# Mutations in a minibinder against the exodeoxyribonuclease 7 small subunit

The target is the exodeoxyribonuclease 7 small subunit from Cyanophyceae.

Target sequence: MSLNKSKNKSESILKDPDWTYEDTVAKAEKIINSIESGKLSLSEVFEQFQLASSYLRECERFLEQKRQEMNLSIEYLEPQLEE

Starting binder sequence: LKEKFIKAIQKAAERIEKELAKIKAAAASGSSGEVTEALEKALIAAIAESLKEMLKIIKEEEEELEN

Predicted starting complex, target first:
């Protein structure tokens, strides 16, 4: 039978159902613009840099995941048929 | 792809460290507030440019996946 819910710990890698790649890219772009505005202290610039970097890492993970899903599908379908 | 992104992060760290070193040297020499402000703007520009480079890598990977 299903052995229990030890897999319920996947919350540490939350995929917010409202999360989108496009919104996250837009957030990173807004941070870049904010940094260039010249209104942030140096301390704030570093904080915003870390935040934007985190957003971009999320985007990279999403795209890498999509790429791996596509590669697995190709491997499963085997282009060399002819069994 | 992931490797290109990691390399962009490393390049960003090196650039930022170089700009910080210039600011520390200017502060140690008693440079004027105008010089210090110019160096801080250069650091901020380097940070922004580094983020733009990371973003470019992300968008290039997205375009590749569409093909």
């Amino acid at each position: 039978m299903s052995l229990n819910k030890s897999k319920n710990k996947s919350e540490s890698i939350l995929k917010d159902p409202d999360w989108t790649y496009e919104d996250t890219v837009a957030k990173a772009e807004k941070i870049i613009n904010s940094i260039e505005s010249g209104k942030l202290s140096l301390s704030e610039v570093f904080e915003q840099f870390q935040l934007a970097s985190s957003y971009l890492r999320e985007c990279e993970r999403f795209l890498e995941q999509k790429r791996q899903e596509m590669n697995l599908s190709i491997e499963y379908l085997e282009p060399q048929l002819e069994e | 792809l992931k490797e290109k992104f990691i390399k962009a992060i490393q390049k960003a760290a090196e650039r930022i460290e170089k700009e910080l070193a210039k600011i520390k040297a200017a502060a140690a020499s008693g440079s004027s507030g105008e010089v210090t402000e110019a160096l801080e703007k250069a650091l901020i520009a380097a940070i922004a440019e580094s983020l733009k480079e990371m973003l470019k890598i992300i968008k290039e990977e997205e375009e590749e996946l569409e093909n």

All structures and binding effects described here come from computation rather than measurement.

## Step 1: L43F+L51M+E62L+L65F

Four residues change along the binder's second helix. L43 rests against target L42 and F46, and L51 against I32, F49 and A52; E62 hydrogen-bonds to target Y21 and touches L63, while L65 meets L63 and R67. Carrying these mutations, the binder is predicted to bind far worse than the starting sequence, which remains the working design. No reliable pose emerges, so contacts cannot explain the loss.

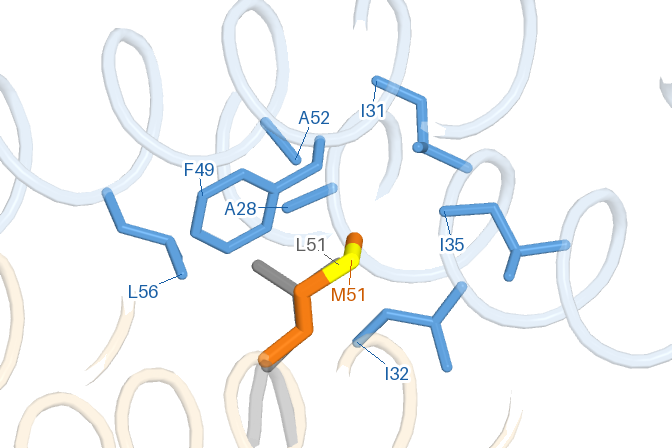
L51M, with the old side chain in gray, the new in orange, and target residues including I32, F49 and A52 in blue. Each close-up shows one of several predicted models, with close polar atoms joined by dashes; only those that persist from model to model count as bonds in the text.

## Step 2: I44T

Binder I44, in the second helix, touches the hydrophobic target residues I35, L42 and V45. If I44T is introduced, the target is expected to find the binder an essentially unchanged partner. Threonine loses L42 but retains I35 and V45, suggesting that a smaller branched side chain suffices here. The working design keeps isoleucine.

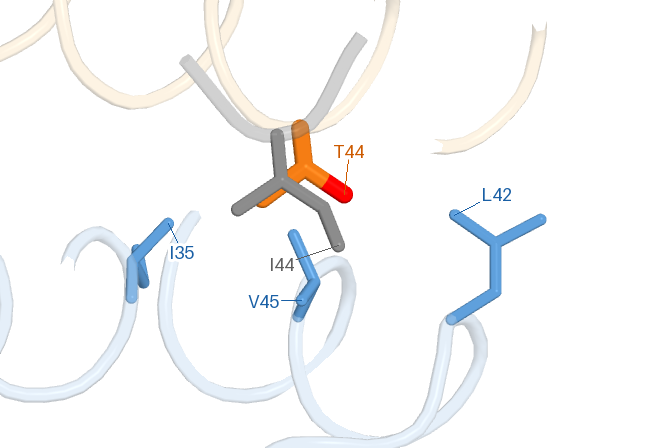
I44T beside target I35, L42 and V45.

## Step 3: E49D

Binder E49, also in the second helix, has no stable contact with the target. After E49D, predicted affinity is on a par with the working design, and the mutation is not kept. Aspartate lies near the similarly charged target E36, apparently at little cost.

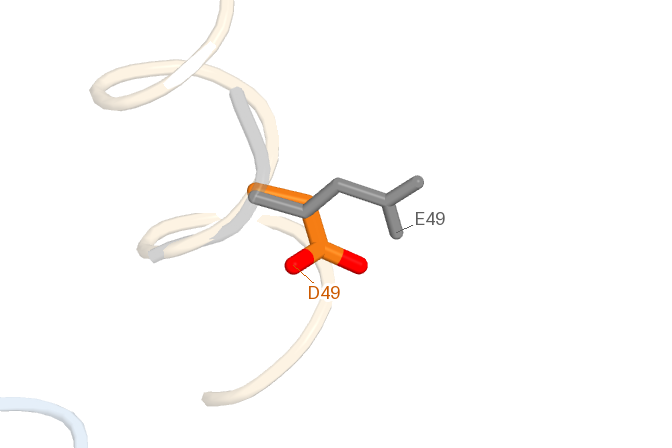
E49D, with no target residue near enough to be drawn.

## Step 4: E61D

Late in the second helix, binder E61 holds its negative charge close to target E60. Carrying E61D, the binder is predicted to bind far better, and it becomes the working design. Aspartate only grazes target L63 and no longer approaches E60 in this model, while binder L65 gains target K66. Shortening the acid by one methylene may ease repulsion and let the helix end settle more favorably.

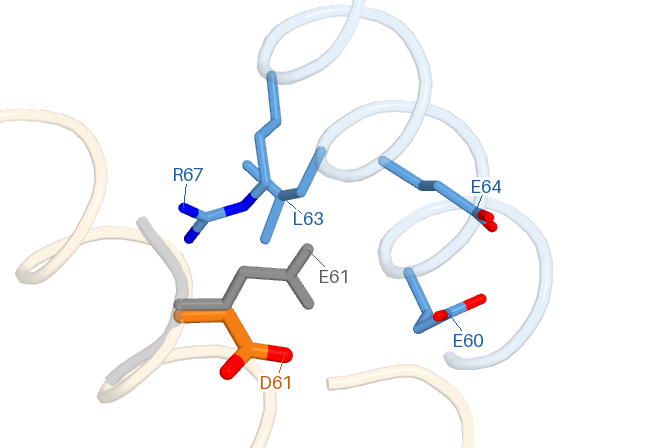
E61D near target E60, L63, E64 and R67.

## Step 5: L65W

Binder L65, at the end of the second helix, now contacts target L63, K66, R67 and M70. With L65W engineered in, the target is expected to find the binder a far looser partner, so leucine stays. Tryptophan retains K66, R67 and M70 but loses L63. Its broad, rigid ring probably cannot sit where leucine does.

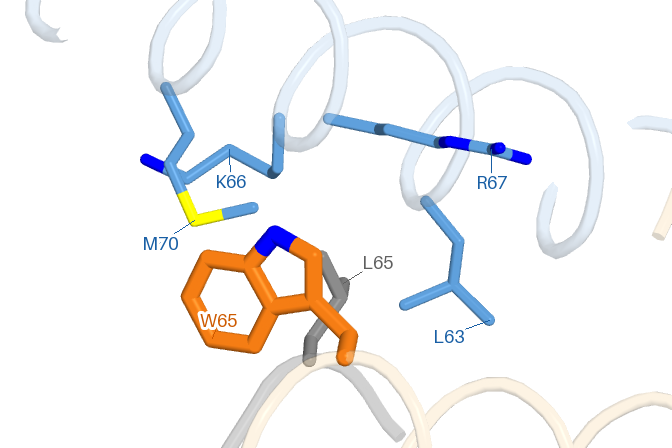
L65W against target L63, K66, R67 and M70.

## Step 6: F5I

In the binder's first helix, F5 lies across target L56, R57 and E60. After F5I, the binder shows a large loss in predicted affinity relative to the working design, and the mutation is dropped. Isoleucine reaches only E60. The phenyl ring seems to supply the reach and flat surface needed to cover L56 and the aliphatic stem of R57.

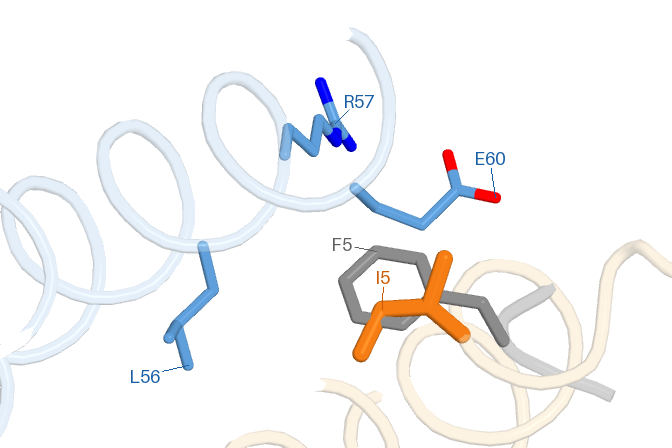
F5I facing target L56, R57 and E60.

## Step 7: K2S+F5Y+K41S+E62A

Binder K2, in the N-terminal loop, brushes target E60, and K41, in the second helix, has no lasting contact. F5 covers target L56, R57 and E60, and E62 engages Y21 and L63. Carrying this set, the binder is modelled as binding worse than the working design, which stands.

S2 and S41 change little in their contacts. Y5 touches only target E60, while A62 stays against Y21 and L63 without the hydrogen bond. Either loss could matter, but their effects are not separated.

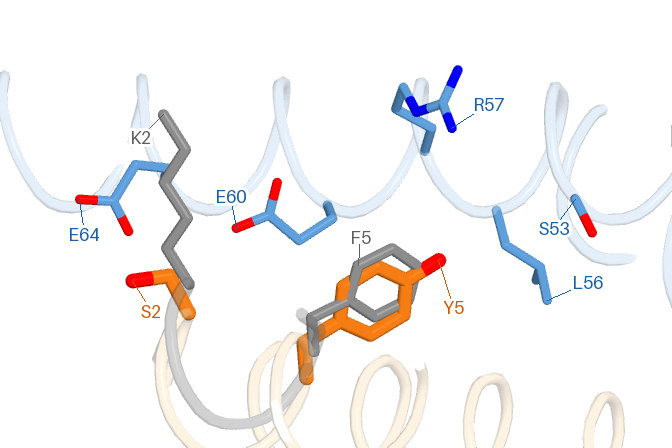
F5Y and K2S near target L56, R57, E60 and E64.

## Step 8: E40G+I44F+L51W+E62M

In the second helix, binder E40 has no consistent partner, I44 meets target L42 and V45, L51 sits among I32, F49 and A52, and E62 hydrogen-bonds to Y21. If these mutations are made, the target is predicted to find the binder a much looser partner. None is retained, and the complex cannot be modelled with confidence. Crowding by the aromatic rings and weakening of the helix by glycine are possible causes, with no contacts to confirm them.

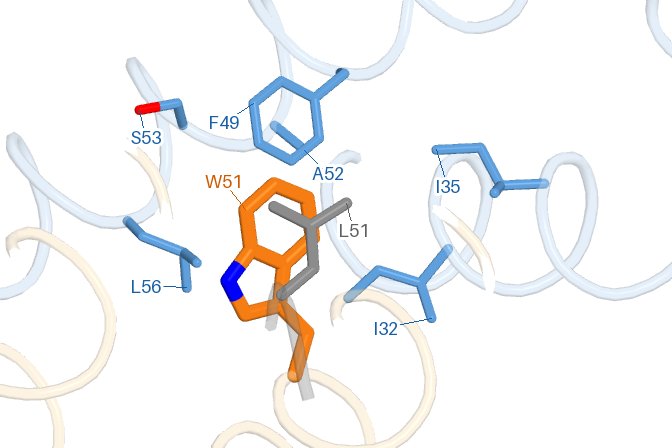
L51W among target I32, I35, F49, A52 and L56.

## Step 9: I58V

Binder I58, in the second helix, lies against target Y21, C59 and E60. After I58V, computed affinity roughly matches that of the working design, which keeps isoleucine. Valine holds Y21 and trades C59 and E60 for L56, so this site appears to accept either branched aliphatic residue.

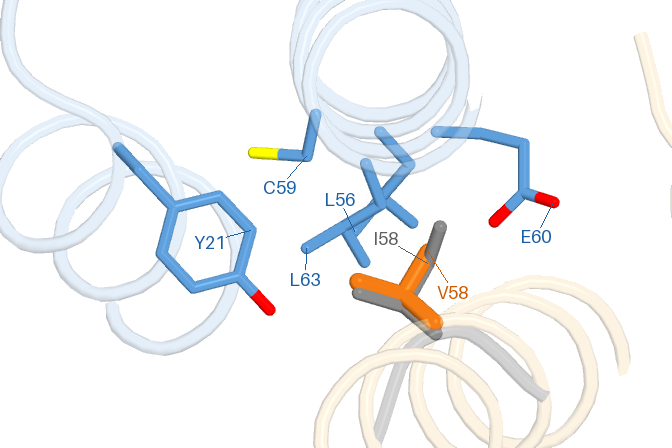
I58V beside target Y21, L56, C59 and E60.

## Step 10: L1W+F5M+L51I+K52L

Binder L1, in the terminal loop, skims target E60, and F5 spans L56, R57 and E60. L51 contacts target I32, F49 and A52, while its neighbor K52 touches I32 and forms a salt bridge with E36. Carrying all four mutations, the binder is predicted to bind far worse than the working design, and they are discarded.

W1 reaches target R67 and I51 keeps leucine's partners, but M5 retains only E60 and L52 gives up the salt bridge. Losing the ring, as in step 6, is a plausible contributor, as is losing the charge pair.

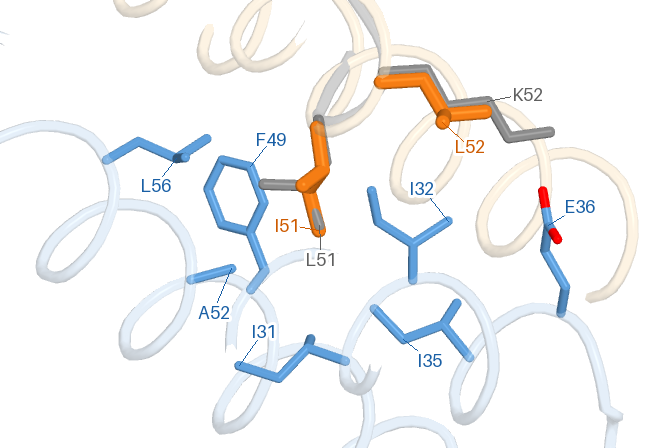
L51I and K52L near target I32, E36, F49 and A52.

## Step 11: L1M+K2R+I16F+L43K

Binder L1 and K2 make only glancing contact with target E60. I16, in the first helix, leans on target F46 and F49, and L43 on L42 and F46. With these mutations built in, the target is expected to find the binder a far looser partner, leaving the working design unchanged.

M1 meets target E60, and F16 keeps both phenylalanines. However, R2 comes up against the positive target R67, K43 has no stable contact, and binder I47 loses F46. Charge repulsion and poorer hydrophobic coverage may both contribute.

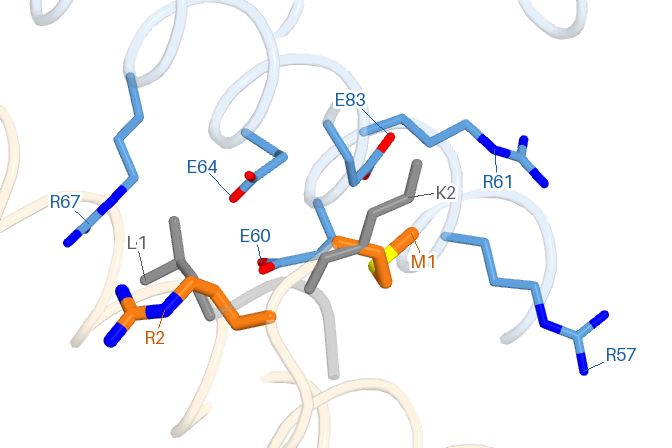
L1M and K2R near target R57, E60, E64 and R67, with the old binder laid onto the new pose.

## Step 12: I58H

Binder I58 presents a hydrocarbon surface to target Y21, C59 and E60. After I58H, predicted affinity falls far below that of the working design, and the mutation is rejected. Histidine hydrogen-bonds to Y21 and E60 and touches C59 and L63, so the contacts alone do not explain the result. Burying a polar ring may cost more than those bonds return.

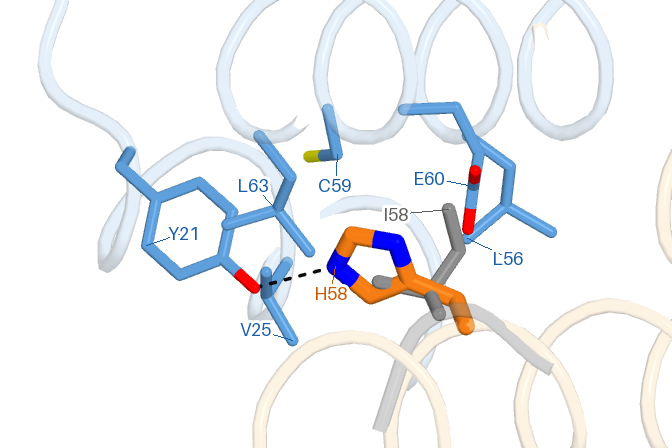
I58H among target Y21, C59, E60 and L63.

## Step 13: I47V+L51M+I58Y+K59A

Along the second helix, binder I47 contacts target V45, F46 and F49; L51 meets I32, F49 and A52; I58 meets Y21, C59 and E60; and K59 forms a salt bridge with E29. Carrying these mutations, the binder is computed to bind far worse, so the working design stands. There is no dependable pose to interpret. Alanine cannot form the salt bridge and tyrosine may be too large, but no single cause can be assigned.

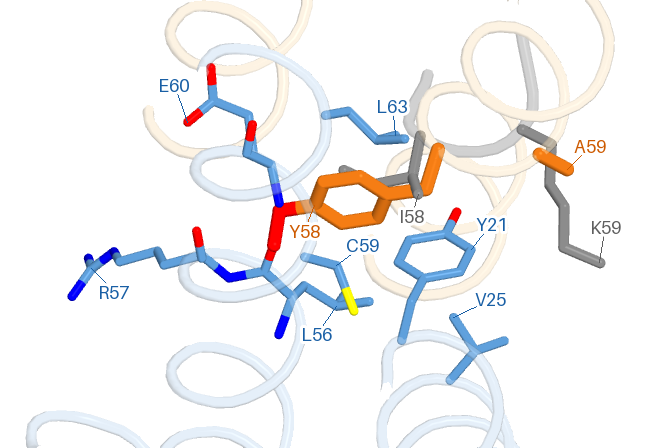
I58Y and K59A near target Y21, V25, L56 and C59.

## Step 14: I44V

In the working design, binder I44 touches target L42 and V45. If I44V is introduced, the target is predicted to find much the same partner, and isoleucine stays. Valine contacts I35 and V45, as threonine does, supporting the inference that this position tolerates a smaller branched residue.

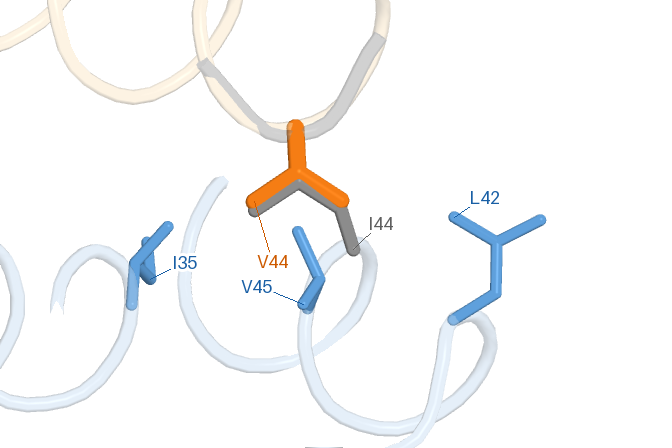
I44V beside target I35, L42 and V45.

## Step 15: K2S+K11R+K18A+I58V

Binder K2 lightly touches target E60, K11 and K18 in the first helix lack stable target contacts, and I58 meets Y21, C59 and E60. After these mutations, the binder shows a gain in predicted affinity and becomes the working design.

S2 hydrogen-bonds to target E60, and V58 contacts Y21, L56, C59 and E60, while R11 and A18 remain unengaged. The new bond may help, and alanine may stabilize the helix. Credit cannot be assigned, however: I58V alone is neutral, and S2 forms no such bond in step 7.

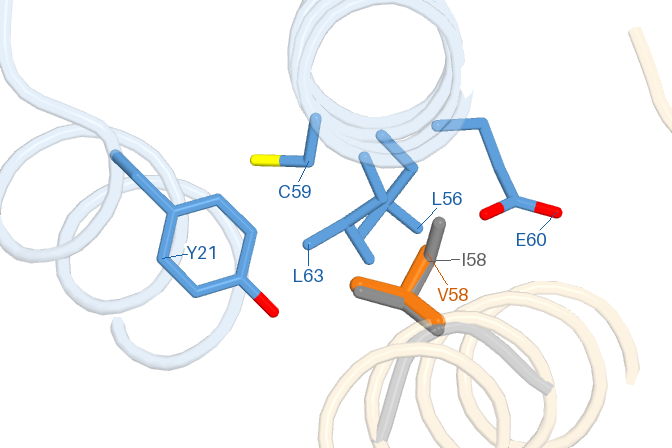
I58V against target Y21, L56, C59, E60 and L63.

## Step 16: S2R+F5H+L51I+E62W

Binder S2 and E62 hydrogen-bond to target E60 and Y21, respectively. F5 covers target L56, R57 and E60, and L51 contacts I32, F49 and A52. Carrying this set, the binder is predicted to bind far worse than the working design, which is retained.

Both hydrogen bonds disappear and H5 reaches only target E60, although I51 keeps its partners and W62 lies against Y21, F62 and L63. The added aromatic contact apparently cannot offset the losses.

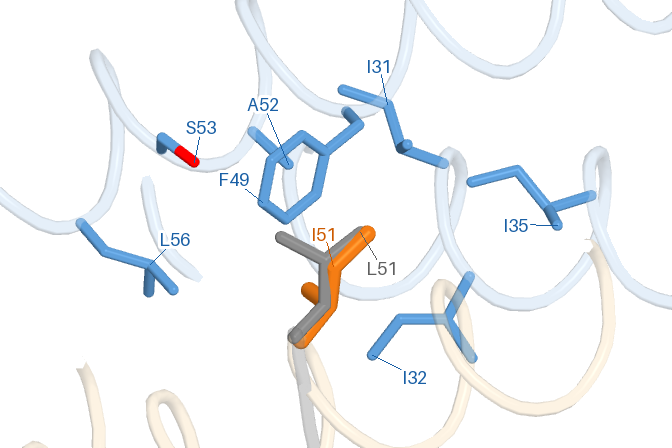
L51I among target I32, F49, A52 and L56.

## The final design

The best design carries K2S+K11R+K18A+I58V+E61D, from steps 4 and 15. It is predicted to bind far better than the starting sequence, with a confidently modelled interface.

Final binder sequence: LSEKFIKAIQRAAERIEAELAKIKAAAASGSSGEVTEALEKALIAAIAESLKEMLKIVKEDEEELEN

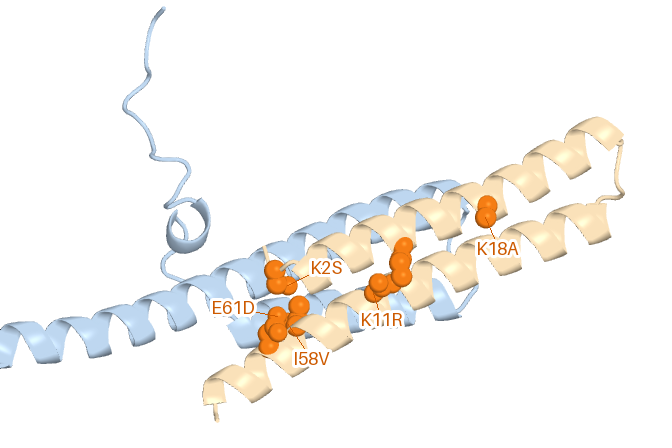
The final complex, with the target in pale blue, the binder in pale orange and side chains that differ from the start as orange spheres.

## What the target wants from a binder

The predictions favor an aliphatic stripe along the second helix. Binder L43, I44 and I47 cover target L42, V45, F46 and F49, aided by I16 from the first helix. L51 sits among target I32, F49 and A52, and M54, L55 and V58 gather around L56. Position 44 accepts isoleucine, valine or threonine, and position 58 isoleucine or valine. Leucine is the safest choice at 51, although its replacements appear only in combinations. At position 5, only phenylalanine among the residues tried spans target L56, R57 and E60.

Around this core, the favored design pairs binder K52 and K59 with target E36 and E29, and hydrogen-bonds E62 to Y21 and S2 to E60. Aspartate at 61 gives the clearest isolated gain in predicted binding, although it lies near target E60 again in the final model, so relief of repulsion is at best a partial explanation.

The predictions argue most directly against isoleucine at 5, histidine at 58 and tryptophan at 65. Less certainly, they disfavor a charge at 43, removal of the salt bridges or the E62 hydrogen bond, and several enlarged interface residues at once.